# Antibody contacts on a DUF1876 protein

The target is a DUF1876 domain-containing protein from Actinomycetes. Its site is a face of β-strands with a helix alongside, and the binder is an antibody Fv.

Target: MEHTTTWTMNIVIDEHDGQTRAEALLRHGDGTTRTGTGLARRNPRDTDVPEIGDELAVARALADLSHQLLESTATDIEAVTHRPAHLAR

Starting binder: VH: QVQLQQSGAEVKKPGESLKISCKGSGYSFTTYSIGWVRQMPGKGLEWMGIIYPDDSDTRYSPSFQGQVTISADKSISTAYMQWSSLKASDTAMYYCARGPRSSSSSSSYINIKAYDIWGQGTMVTVSS VL: DIQMTQSPSTLSASVGDRVTITCRASQSMIINVAWYQQKPGKAPKLLIYQTTNLASGVPSRFSGSESGTEFTLTISSLQPDDFATYYCQQSLIASSTFGQGTKLEIK

Binder residues carry H: or L: for the heavy or light chain, numbered sequentially along each, while target residues have no prefix. All structures and binding outcomes here are computational predictions, not assay results. Each trial alters the parent sequence, meaning the best design so far.

## CDR-H2 and the light-chain patch

In trial 1, H:R59G + L:I31T is expected to weaken the complex. H:R59, in CDR-H2, forms a salt bridge with D14 and hydrogen-bonds to H16, whereas L:I31, in CDR-L1, only grazes L25. The variant has no reliable pose. Losing the arginine is a plausible cause, though the swaps are not separated.

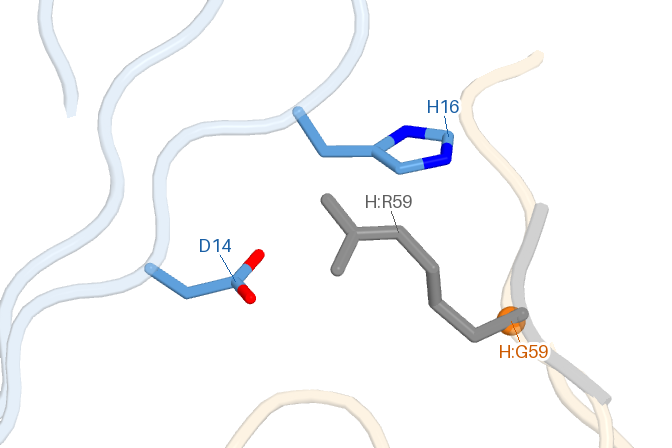
H:R59G near D14 and H16, with the variant laid onto the parent's pose (old side chain gray, new orange, target residues blue). Throughout, dashed lines are the polar contacts of just the one model drawn; only those that persist from model to model count as bonds in the text.

As a result of H:D55E + L:N32P in trial 2, predicted affinity rises greatly. The longer acid keeps the R21 salt bridge, trades the one with R41 for a backbone hydrogen bond, and reaches L39. Proline gives up a hydrogen bond to T35 and rests against hydrophobic L25. In CDR-H3, H:R101 now pairs with D64, and H:S103 hydrogen-bonds to R21 and T37. The swaps share the credit and enter the parent sequence.

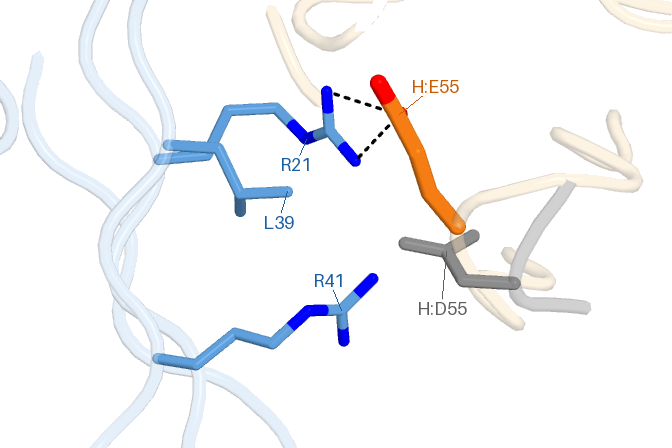
H:D55E with R21, L39 and R41, the old binder laid onto the new pose.

Versus the parent, trial 3's H:K113Y + L:I30L variant is probably a far weaker binder. Tyrosine cannot reproduce the lysine's salt bridge with E23, and leucine reshapes a side chain lying against T8, M9, N10, L25 and R27. Either may explain why no dependable pose emerges.

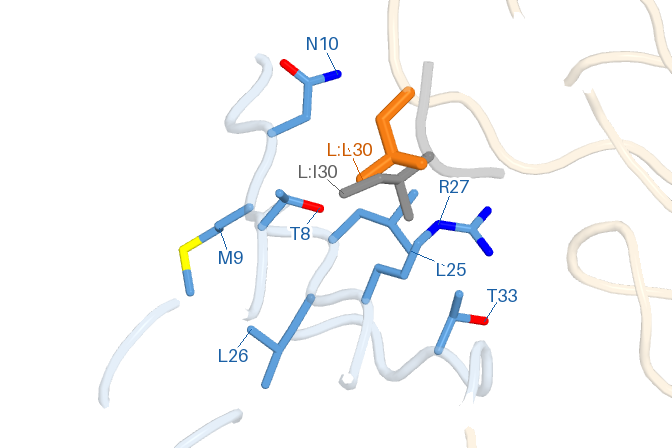
L:I30L amid T8, M9, N10, L25 and R27.

Computationally, the binder carrying H:Y52F in trial 4 performs comparably to the parent. Phenylalanine packs against R21, which tyrosine only brushes, while L:I93 loses contact with I13. The hydroxyl seems dispensable, but the parent stays.

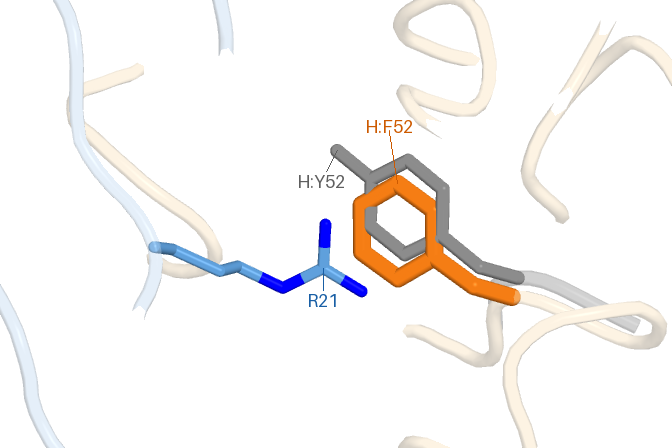
H:Y52F beside R21.

In trial 5, H:R59L + L:I30V is expected to weaken the complex severely. Leucine cannot supply the arginine's polar bonds to D14 and H16, and valine shortens the side chain on the N10 and L25 patch. With no trustworthy pose, their effects cannot be told apart.

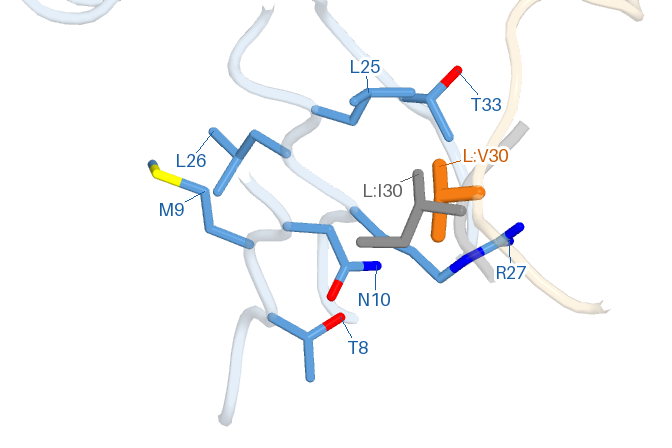
L:I30V among T8, M9, N10, L25 and R27.

## The third loops and their neighbors

With H:S103N + L:L92E in trial 6, predicted affinity falls. Asparagine loses the serine's hydrogen bonds and merely skims T37. Glutamate finds no lasting partner where leucine lightly touches E23 and L25, perhaps because E23 repels it. H:E55 also switches its salt bridge from R21 to R41.

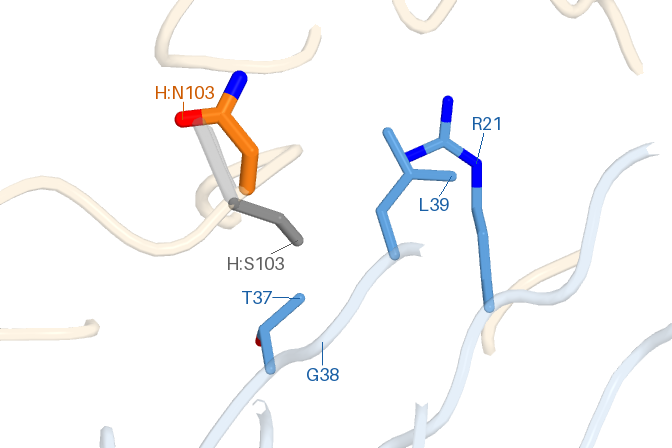
H:S103N near R21, T37, G38 and L39.

Against the parent, trial 7's L:L92I variant is probably the stronger binder. This CDR-L3 position goes from glancing contact to packing on V12 and L25, although L:I93 lets go of I13. Branching nearer the backbone appears to suit this hydrophobic surface. The swap joins the parent sequence.

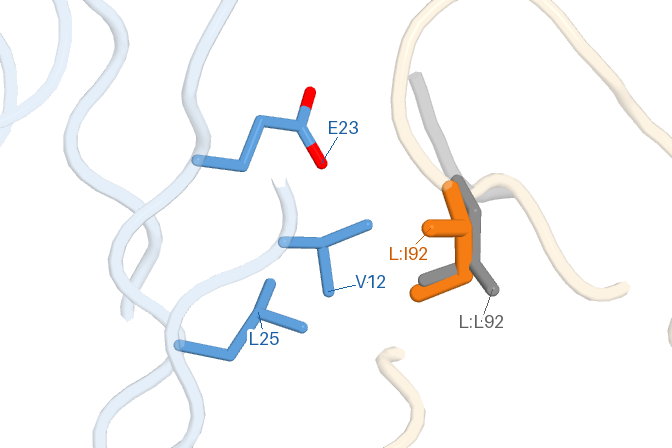
L:L92I with V12, E23 and L25.

Computationally, H:D57L + L:I30R in trial 8 compares very unfavorably with the parent, and no pose is credible. Leucine removes the charge that pairs with R21. Arginine puts a long, positive side chain into the patch beside R27, where crowding or repulsion could contribute.

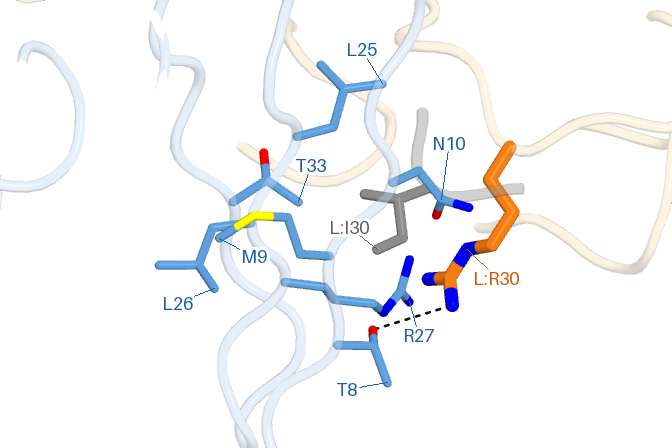
L:I30R amid T8, N10, L25 and R27.

In trial 9, H:Y52Q + H:N111S is expected to weaken the complex greatly. Glutamine loses the ring's light touch on R21. Serine hydrogen-bonds to E23, whereas asparagine grazes T35, T37 and Q68. The pose shifts and H:E55 loses its hold on R21, L39 and R41, which the new contacts apparently cannot offset.

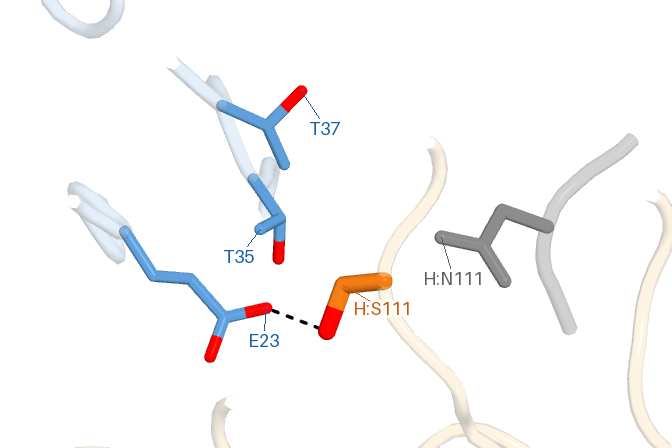
H:N111S with E23, T35 and T37, the old binder laid onto the new pose.

As a result of H:D57Q + H:S107G in trial 10, modelled affinity drops. Neutral glutamine abandons the R21 salt bridge and hydrogen-bonds to Q19. On the helix, glycine keeps a backbone hydrogen bond to H67 but loses the serine's packing there and its bond to D64. Either loss could matter.

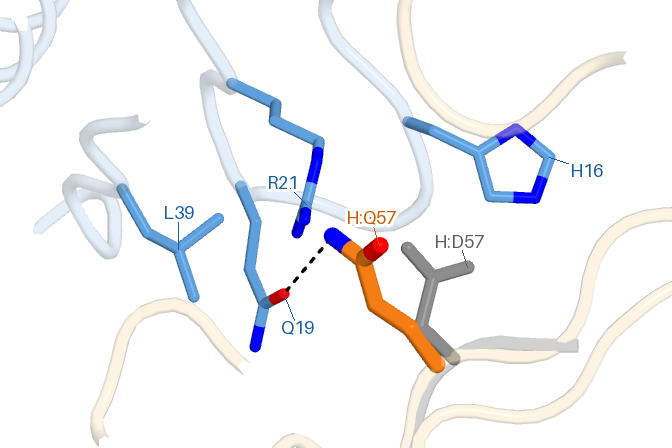
H:D57Q near H16, Q19, R21 and L39.

Versus the parent, trial 11's H:S102R variant is probably a much weaker binder. The serine has no steady target contact, and arginine only brushes T37 and L39. However, H:R101 loses its salt bridge with D64, and H:S103 its bonds to R21 and T37. The bulky, charged side chain seems to unsettle its neighbors in CDR-H3.

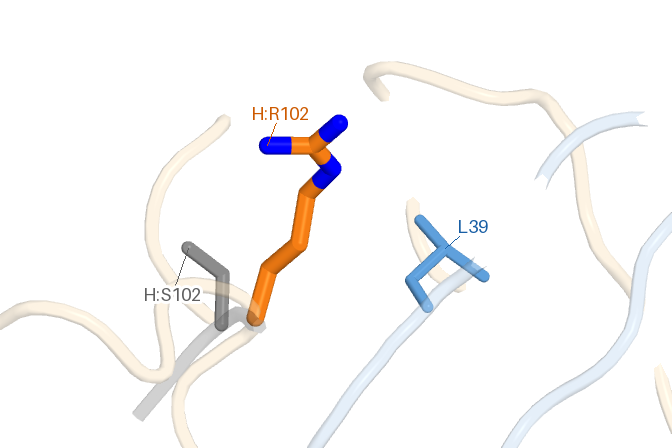
H:S102R beside L39.

## CDR-L1 and the strand surface

Computationally, H:S103A + L:I30V in trial 12 compares favorably with the parent. Alanine forgoes hydrogen bonds to R21 and T37 but packs against T37 and G38. Valine keeps the isoleucine's contacts and adds L26, while L:M29 settles onto N10. Compact side chains may fit these surfaces more closely, though neither swap is tested alone. Both enter the parent sequence. Since valine is tolerated here, H:R59L becomes the likelier cause of the trial 5 result.

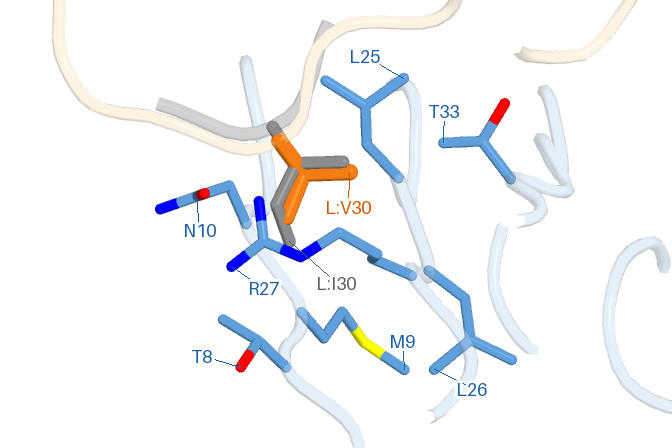
L:I30V against T8, M9, N10, L25, L26 and R27.

In trial 13, L:M29Q is expected to weaken the complex. Glutamine packs on N10 as methionine does and adds a hydrogen bond to it. Yet L:V30 loses its backbone bond to N10 and its contact with L26, and L:Q50 loses its backbone pairing with T33. The new bond seems to cost more than it brings.

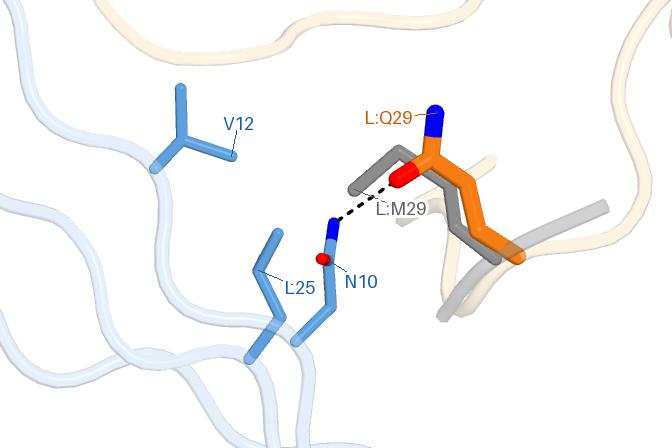
L:M29Q near N10, V12 and L25.

With L:P32H in trial 14, predicted affinity declines. Histidine still lies against L25, but L:V30 loses T8, M9 and its backbone bond to N10. Proline's compact, rigid ring may help hold CDR-L1 in position.

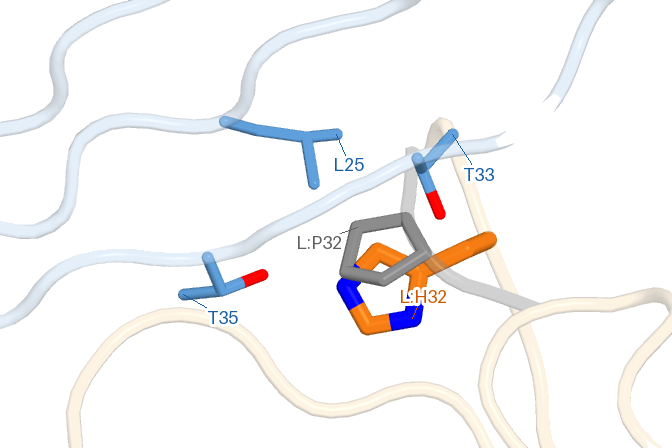
L:P32H with L25, T33 and T35.

## The charged patch and the helix

Against the parent, trial 15's H:D57P variant is probably the weaker binder. Proline touches H16 and D17 in place of the salt bridge with R21, and H:R59 loses its hydrogen bond to H16. This lone swap suggests that the aspartate matters, although proline may also distort the loop.

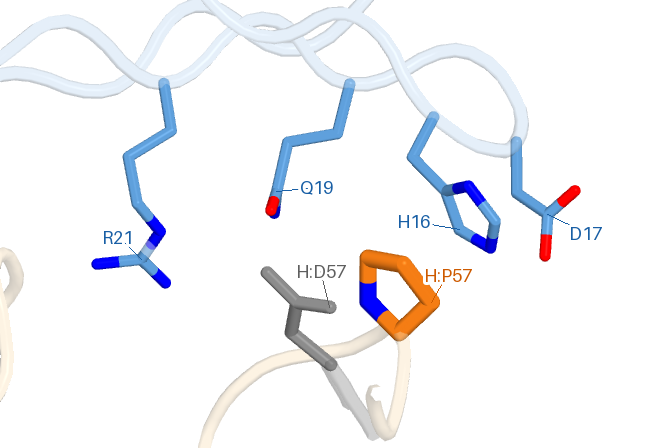
H:D57P near H16, D17, Q19 and R21.

Computationally, H:D57L + H:N111L in trial 16 compares unfavorably with the parent. H:L111 improves on the asparagine's faint contacts, packing on T35 and T37 and making a backbone hydrogen bond to Q68. H:L57, however, only skims Q19 and R21. The missing salt bridge is a likely cost, consistent with the other swaps at this position.

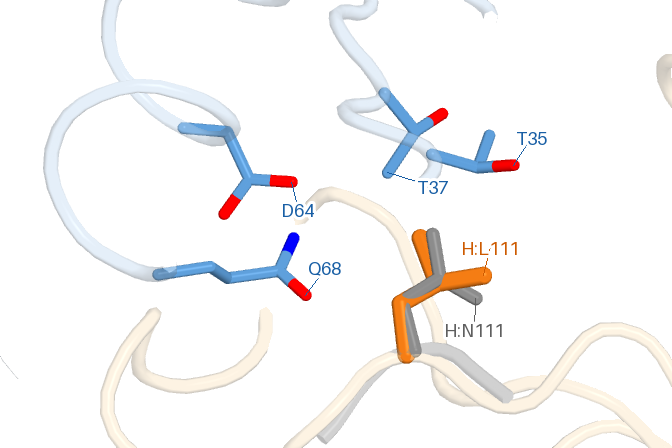
H:N111L with T35, T37, D64 and Q68.

In trial 17, H:S107Y + L:V30W is expected to weaken the complex. Tyrosine lies along A63, D64 and H67 but lacks the serine's hydrogen bond to D64. Tryptophan leaves T8 and M9 for T33, while L:P32 loses L25 and L:Q50 loses backbone bonds to T33. The large rings may displace well-seated contacts.

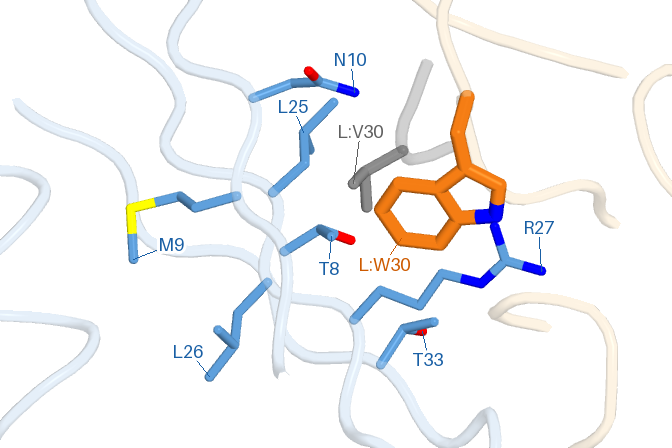
L:V30W amid T8, N10, L25, R27 and T33.

## What the target wants

The best design comes from trial 12 and carries H:D55E + H:S103A + L:I30V + L:N32P + L:L92I. It has a confidently modelled interface and is predicted to bind far better than the start.

Final binder: VH: QVQLQQSGAEVKKPGESLKISCKGSGYSFTTYSIGWVRQMPGKGLEWMGIIYPDESDTRYSPSFQGQVTISADKSISTAYMQWSSLKASDTAMYYCARGPRSASSSSSYINIKAYDIWGQGTMVTVSS VL: DIQMTQSPSTLSASVGDRVTITCRASQSMVIPVAWYQQKPGKAPKLLIYQTTNLASGVPSRFSGSESGTEFTLTISSLQPDDFATYYCQQSIIASSTFGQGTKLEIK

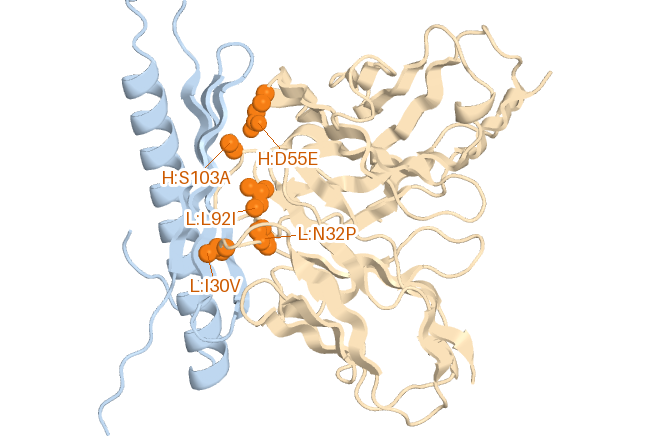
The final complex, target pale blue and binder pale orange, with side chains that differ from the start as orange spheres.

The predictions favor complementary charges on the heavy chain: acids at H:55 and H:57 for R21, arginines at H:59 for D14 and H:101 for D64, and lysine at H:113 for E23. Either tyrosine or phenylalanine serves at H:52. CDR-H3 does best with small residues at H:102, H:103 and H:107, the last a serine that can bond to D64.

On the light chain, they favor nonpolar side chains over the strands around N10, V12 and L25: methionine at L:29, valine at L:30, proline at L:32, and isoleucines at L:92 and L:93. Some of these preferences rest on paired swaps or on contacts alone. The modelled results argue against removing salt-bridging charges, adding bulk at H:102, L:30 or L:32, and gaining a new contact at the expense of neighboring backbone hydrogen bonds.